User: Which surface of this PqqD family protein does the minibinder cover?

Target: MNLFGNIVKSSSIDRSAALNACPIRTNAVKVEEKKEKVYVTVLFQRPKWQRWLGAEEECRRSFGLDKYGAEVYHACDGDTPVRKIVDKFARNHKLSIAEAEMSVSTFIQTLLIKGLIVMEVQKK

Starting binder: QSRYELFLRLAKKIAKIAQKEFEEELEEEEEEEEEYEFLPLGAPIQAYRMENIYSEEELEEFINSN

Co-folded model of the target and the binder:
């Protein structure tokens, strides 16, 4: 149901912006590849309130990615829009575009939240 | 919708199995000094594939196993 232009416009704008963004891997302390899996360790700064409670300023977080996640993570090179990552992933794994978009976009959002990538804003 | 809920339950079950296998691989290597969080993009992908092969009743049986 198109309730209305507001909901549809907001969804379309948010999705279009996300699909056109170019994710780029943050600098990792360690990246290791074993048996098609990738193991990434990153540093992040704790929020001020945690540091005021005595936590260390930086901490390490380590992540394991399966072969599918590794493919997406390596595609995050700062020059490839999410749309292209999704399209290639769909072809590589015989998924519909909708299936690939859902799974890859959710995974990219997870990578953003966990600090493994950032989104590059294209000035042009 | 109950079909979408079934998919989520299926993907979660697959992710749980993958997490256990990942943890077992780490323990076997005896090299781990750090705790790893596993991010299994393969779980929803395998869930899509299973939906194309198995009936809803078969998927429920898998989800509820163990």
């Amino acid at each position: 149901m198109n309730l209305f232009g507001n909901i549809v416009k907001s969804s379309s704008i948010d999705r279009s912006a996300a699909l056109n963004a170019c994710p780029i891997r943050t600098n990792a302390v360690k990246v290791e590849e074993k048996k098609e899996k990738v193991y990434v360790t990153v540093l992040f700064q704790r929020p001020k309130w945690q540091r005021w409670l005595g936590a260390e300023e930086e901490c390490r977080r380590s992540f394991g990615l399966d072969k599918y996640g590794a493919e997406v993570y390596h595609a995050c090179d700062g020059d490839t829009p999410v749309r292209k990552i999704v399209d290639k992933f769909a072809r590589n794994h015989k998924l519909s575009i909708a299936e690939a978009e859902m799974s890859v976009s959710t995974f990219i959002q997870t990578l953003l939240i966990k600090g493994l990538i950032v989104m590059e804003v294209q000035k042009k | 919708q109950s079909r979408y809920e079934l998919f989520l339950r299926l993907a979660k079950k697959i992710a749980k199995i993958a997490q256990k296998e990942f943890e077992e691989e780490l323990e076997e290597e005896e090299e781990e000094e750090e705790e790893y969080e596993f991010l299994p993009l393969g779980a929803p992908i395998q869930a899509y594939r299973m939906e194309n092969i198995y009936s809803e009743e078969e998927l429920e049986e898998f989800i509820n196993s163990n």

Advisor: It covers an exposed strand edge, target Ser62 to Gly64, and neighbouring helices bearing Tyr68, Phe89 and Phe107. The binder's strand pairs with that edge, and its second helix lies against those helices. All structures and binding changes here are computed, with no measurement to confirm them.

User: What does phenylalanine in place of the binder's Leu26 do?

Advisor: The candidate is predicted to bind more weakly. In the first helix, leucine grazes target Tyr39. The ring finds no lasting partner, and binder Phe22 loses target Lys37.

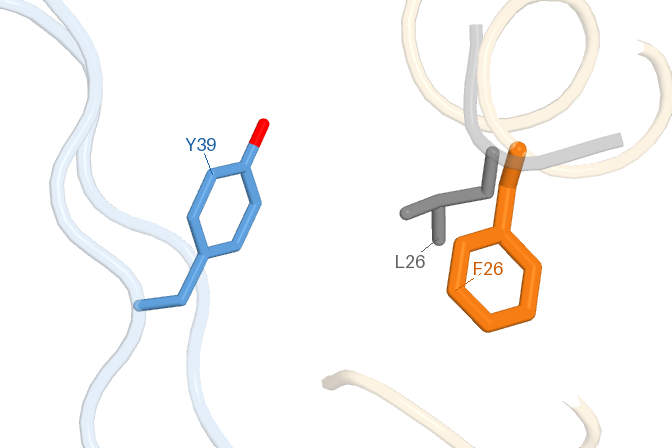
Phenylalanine (orange) in place of Leu26 (gray), near target Tyr39 (blue). Each close-up shows one of several predicted models, with close polar atoms joined by dashes; the text counts only contacts that most of the models share.

User: And valine in place of Leu39, glutamate of Gln46, phenylalanine of Tyr48 and asparagine of Ile53?

Advisor: Computed binding goes down. On the strand, valine keeps the backbone bond to target Gly64 but trades Phe63 and Thr110 for Phe107, perhaps filling that hydrophobic site less well. Binder Phe48 adds target Met102, while positions 46 and 53 make no stable contact.

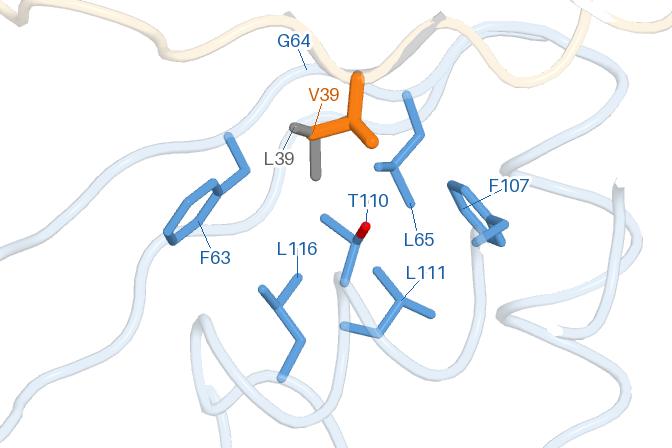
Valine in place of Leu39, near target Phe63, Leu65 and Phe107.

User: Lysine in place of Glu35, with glutamate in place of Ile45?

Advisor: Computed binding drops sharply, and no reliable pose emerges. Loop residue Glu35 only brushes target Ser62, but helical Ile45 rests on target Tyr68, Phe89 and Leu95, where burying a charge is probably costly.

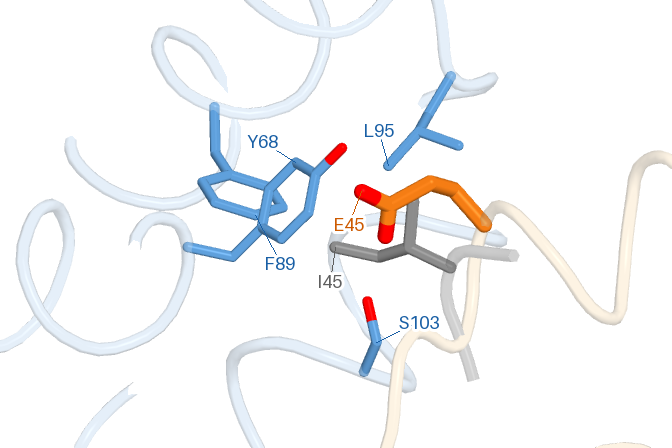
Glutamate in place of Ile45, overlaid on the earlier pose beside target Tyr68, Phe89 and Leu95.

User: Arginine in place of both Leu39 and Tyr48?

Advisor: This candidate is predicted to bind far more weakly, and its placement is uncertain. Tyr48 lies against target Glu99, which might tolerate arginine. Leu39's hydrophobic neighbours seem less likely to, though the mutations are not separated.

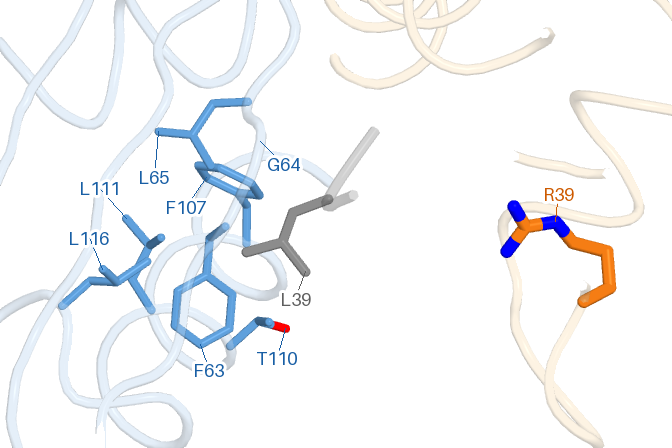
Arginine in place of Leu39, overlaid on the earlier pose near target Phe63 and Leu65.

User: Glutamine in place of Leu41?

Advisor: Computed binding falls steeply, with no dependable pose. From the start of the second helix, leucine nestles among target Tyr68, Val72, Phe89 and Phe107. A polar amide would likely shed its water there without compensation.

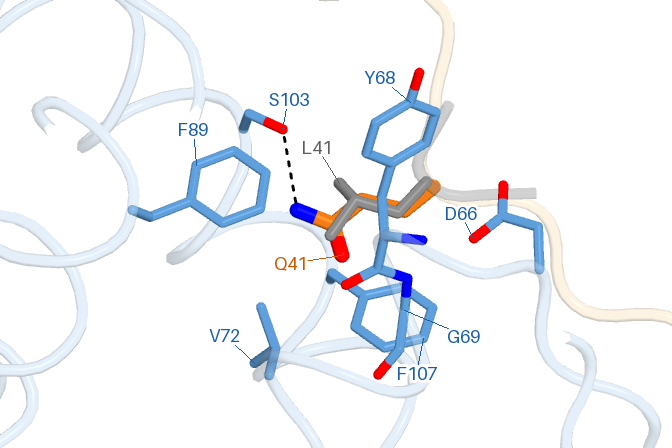
Glutamine in place of Leu41, by target Tyr68, Val72, Phe89 and Phe107.

User: Glycine in place of Glu33, and lysine in place of Arg49?

Advisor: The pair is predicted to bind more tightly and joins the working design. Loop position 33 has no steady partner either way. In the second helix, lysine retains arginine's hydrogen bond to the target's His93 backbone, while binder Gln46 takes over bonding to target Tyr68. These contacts don't clearly explain the gain.

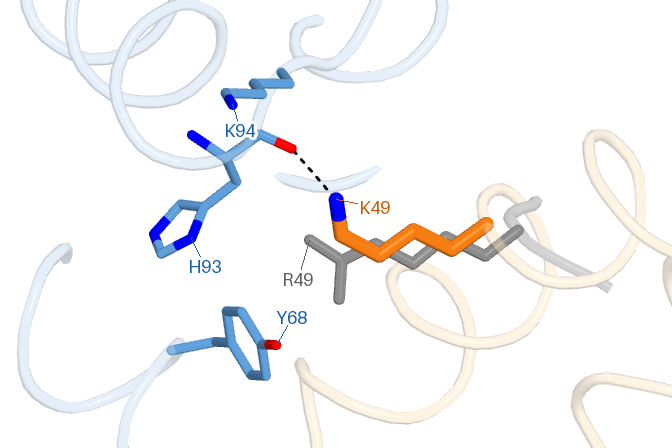
Lysine in place of Arg49, near target Tyr68 and His93.

User: Alanine in place of Glu35, tryptophan of Tyr36, and phenylalanine of both Leu39 and Ile45?

Advisor: Computed binding goes far down, leaving no trustworthy pose. On the strand, Tyr36 hydrogen-bonds to target Lys30 and lies on Tyr39 and Phe63. Larger rings at binder positions 36, 39 and 45 may overcrowd the interface.

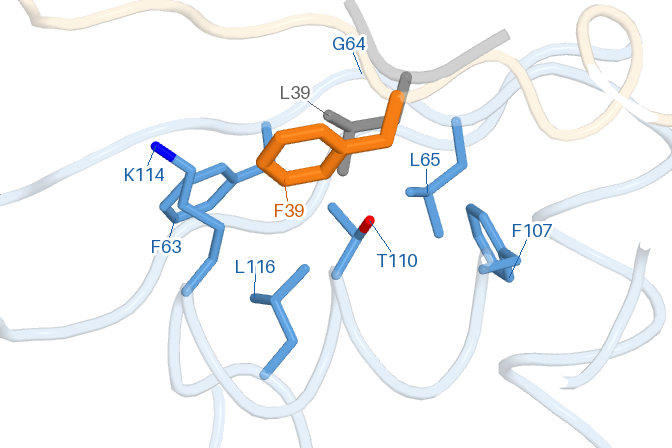
Phenylalanine in place of Leu39, near target Phe63, Leu65 and Thr110.

User: Arginine in place of Leu26, tyrosine of Glu34, glutamine of Glu37 and glutamate of Phe38?

Advisor: The candidate is predicted to bind much more weakly, and its pose shifts. Loop position 34 and strand position 37 lose salt bridges to target Arg60 and Lys114, respectively. Binder Glu38 merely grazes target Gly64, where the ring also covered Lys37 and Asp66. Binder Arg26 finds no partner.

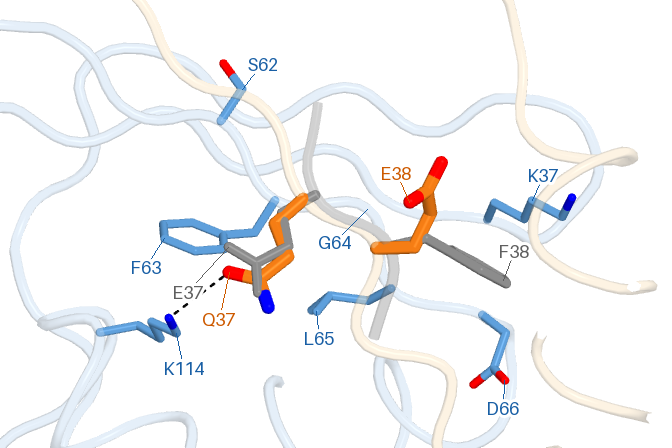
Glutamine in place of Glu37 and glutamate of Phe38, near target Lys37, Gly64 and Lys114.

User: Alanine in place of Leu39, with phenylalanine in place of Tyr48?

Advisor: Computed binding goes down. Alanine keeps the strand pairing and touches target Phe107, but gives up Phe63, Leu65 and Thr110, presumably leaving a gap. Binder Phe48 again reaches target Met102, and its own effect is unresolved.

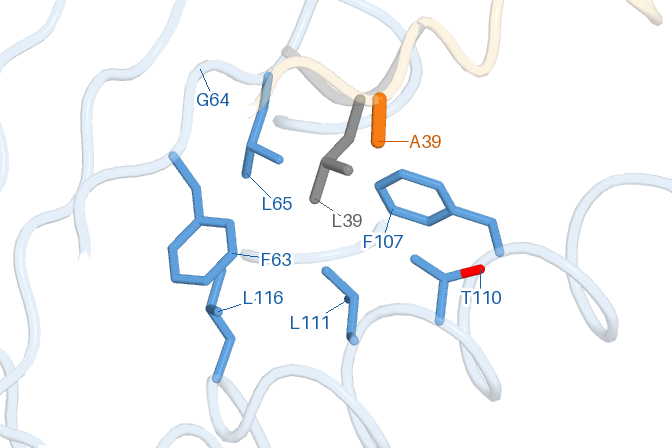
Alanine in place of Leu39, near target Phe63, Leu65 and Phe107.

User: Tyrosine in place of Phe22, and aspartate in place of Glu31?

Advisor: This one is predicted to bind more weakly. In the first helix, tyrosine keeps target Tyr39 and Gly64 but loses Lys37. The shorter loop acid forfeits a salt bridge to target Lys34, and binder Glu34 loses its bridge to target Arg60.

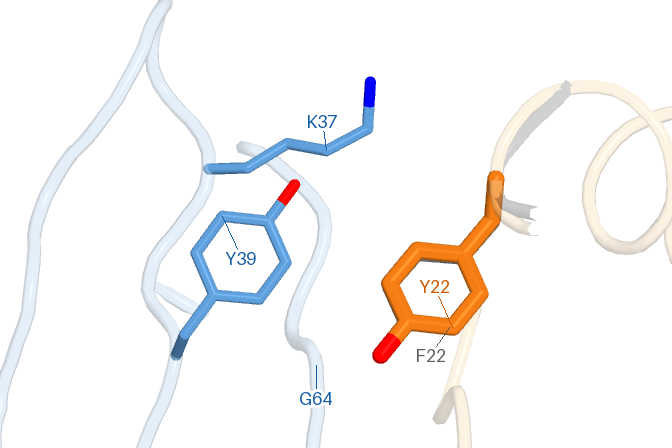
Tyrosine in place of Phe22, near target Lys37, Tyr39 and Gly64.

User: Arginine back in place of Lys49?

Advisor: Computed binding goes down, so lysine is favored with Gly33 present. Arginine regains target Tyr68, but binder Gln46 loses that hydrogen bond and binder Glu34 loses its bridge to target Arg60. An added bond need not be a net gain.

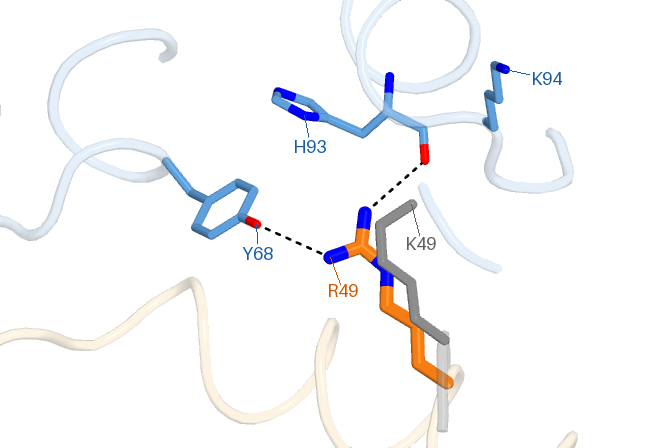
Arginine in place of Lys49, near target Tyr68 and His93.

User: Asparagine in place of Pro44?

Advisor: The candidate is predicted to bind more tightly and becomes the working design. In the second helix, proline simply rests on target Ser103, whereas the amide also hydrogen-bonds to its backbone. First-helix Tyr4 and Phe7 gain target Met102, and Tyr4 bonds to target Thr106. Together these plausibly outweigh lost bonds to target Tyr68 and His93.

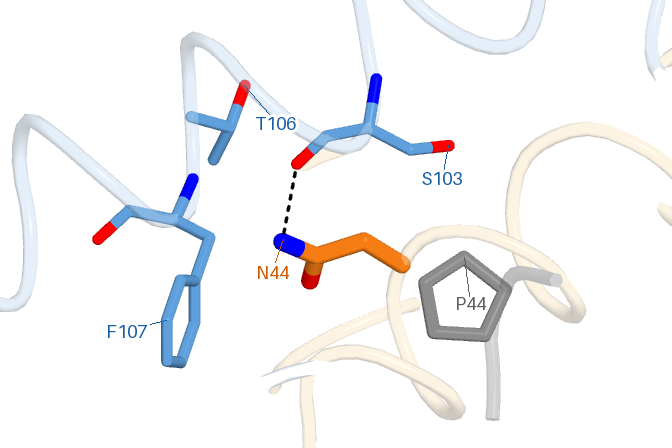
Asparagine in place of Pro44, near target Ser103 and Thr106.

User: Leucine in place of Phe7, isoleucine of Leu26, glutamine of Glu29 and methionine of Phe38?

Advisor: Computed binding falls a long way. Binder Leu7 leaves target Met102 and Thr106 for Phe4, while Ile26 has no steady contact. Neutralizing first-helix Glu29 removes a salt bridge to target Lys35, and binder Met38 loses target Lys37 and Leu65. The losses probably add up.

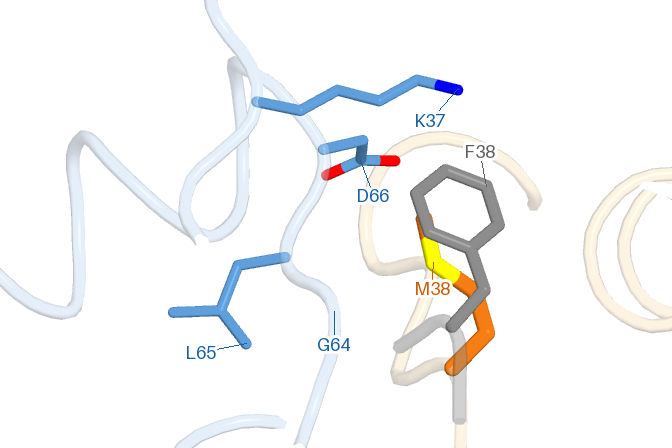
Methionine in place of Phe38, near target Lys37, Gly64 and Asp66.

User: Phenylalanine in place of Tyr48, with glutamate in place of Lys49?

Advisor: The pair is predicted to bind far more weakly. Lys49 now forms a salt bridge with target Glu99, which glutamate loses and may replace with repulsion. Binder Phe48 keeps target Glu99 and Met102 but loses Ala98.

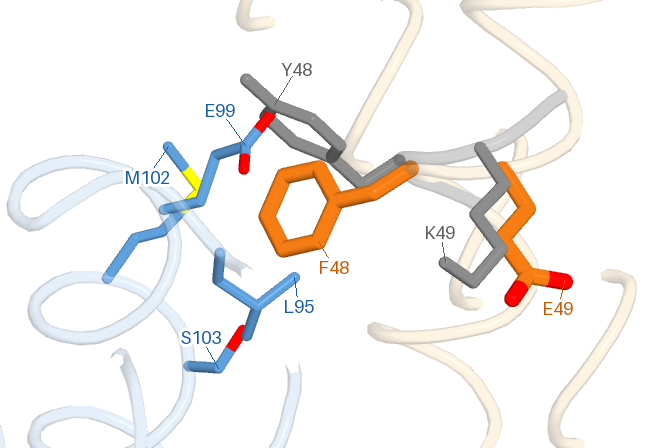
Phenylalanine in place of Tyr48 and glutamate of Lys49, near target Glu99 and Met102, with the old binder overlaid on the new pose.

User: Threonine in place of Ser2, aspartate of Glu23, alanine of Glu27 and tyrosine of Phe38?

Advisor: Computed binding goes up, and all four enter the working design. Only position 38 steadily touches the target, where tyrosine keeps a ring on Lys37, Gly64 and Asp66 but loses Leu65. The contacts leave the gain unexplained.

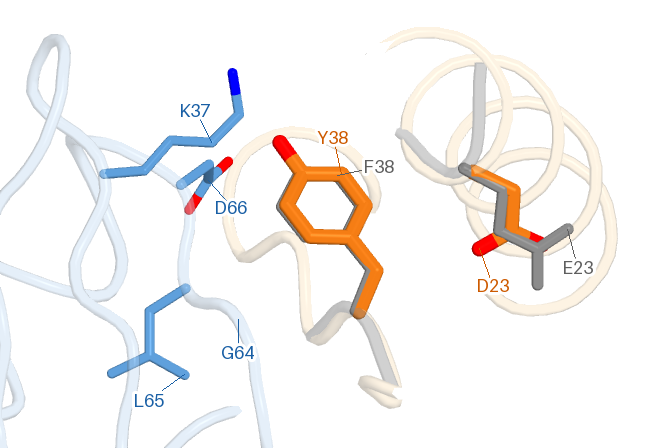
Tyrosine in place of Phe38 and aspartate of Glu23, with target Lys37, Gly64 and Asp66.

User: Valine in place of Tyr4, and glutamine in place of Glu25?

Advisor: The candidate is predicted to bind much more weakly. Valine, probably too short, loses tyrosine's packing on target Met102 and hydrogen bond to Thr106. Further along that helix, glutamine reduces a salt bridge with target Lys37 to a hydrogen bond.

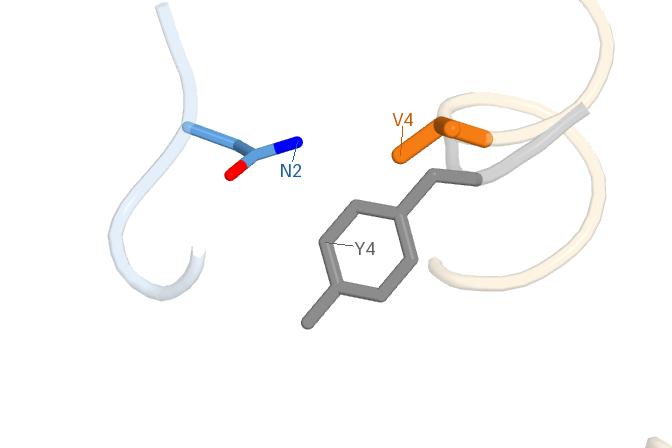
Valine in place of Tyr4, near target Asn2, with the old binder overlaid on the new pose.

User: Which design comes out best?

Advisor: The one carrying Thr2, Asp23, Ala27, Gly33, Tyr38, Asn44 and Lys49. It is predicted to bind far more tightly than the start, with a confidently modelled interface.

Final binder: QTRYELFLRLAKKIAKIAQKEFDEELAEEEEEGEEYEYLPLGANIQAYKMENIYSEEELEEFINSN

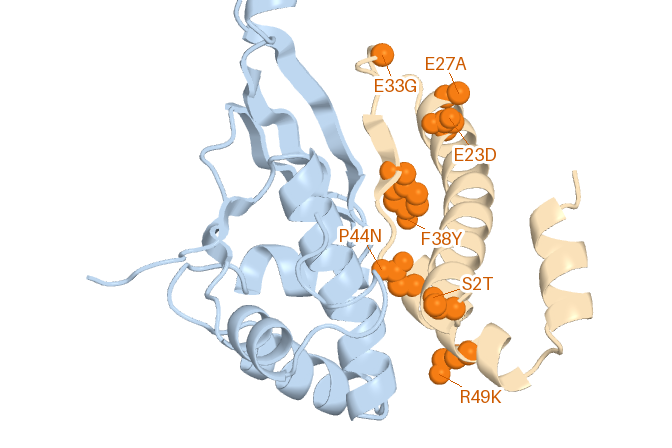
The final complex, with the target pale blue, the binder pale orange and changed side chains as orange spheres.

User: What does this target want from a binder?

Advisor: The predictions favor a strand paired with target Ser62 and Gly64, plus aliphatic side chains at binder Leu39, Leu41 and Ile45 for the hydrophobic surface around target Phe63, Tyr68, Phe89 and Phe107. They favor aromatic rings at binder positions 4, 7, 22, 36, 38 and 48, asparagine at 44 against target Ser103, and lysine at 49 near target Glu99. Binder glutamates 25, 29, 34 and 37 complement the target's lysines and arginines.

They disfavor a polar residue at binder position 41 and phenylalanine at 26. On the less certain evidence of combined mutations, they also disfavor charges or larger rings at 39 and 45, shrinking Leu39, neutralizing those glutamates and placing an acid at 49.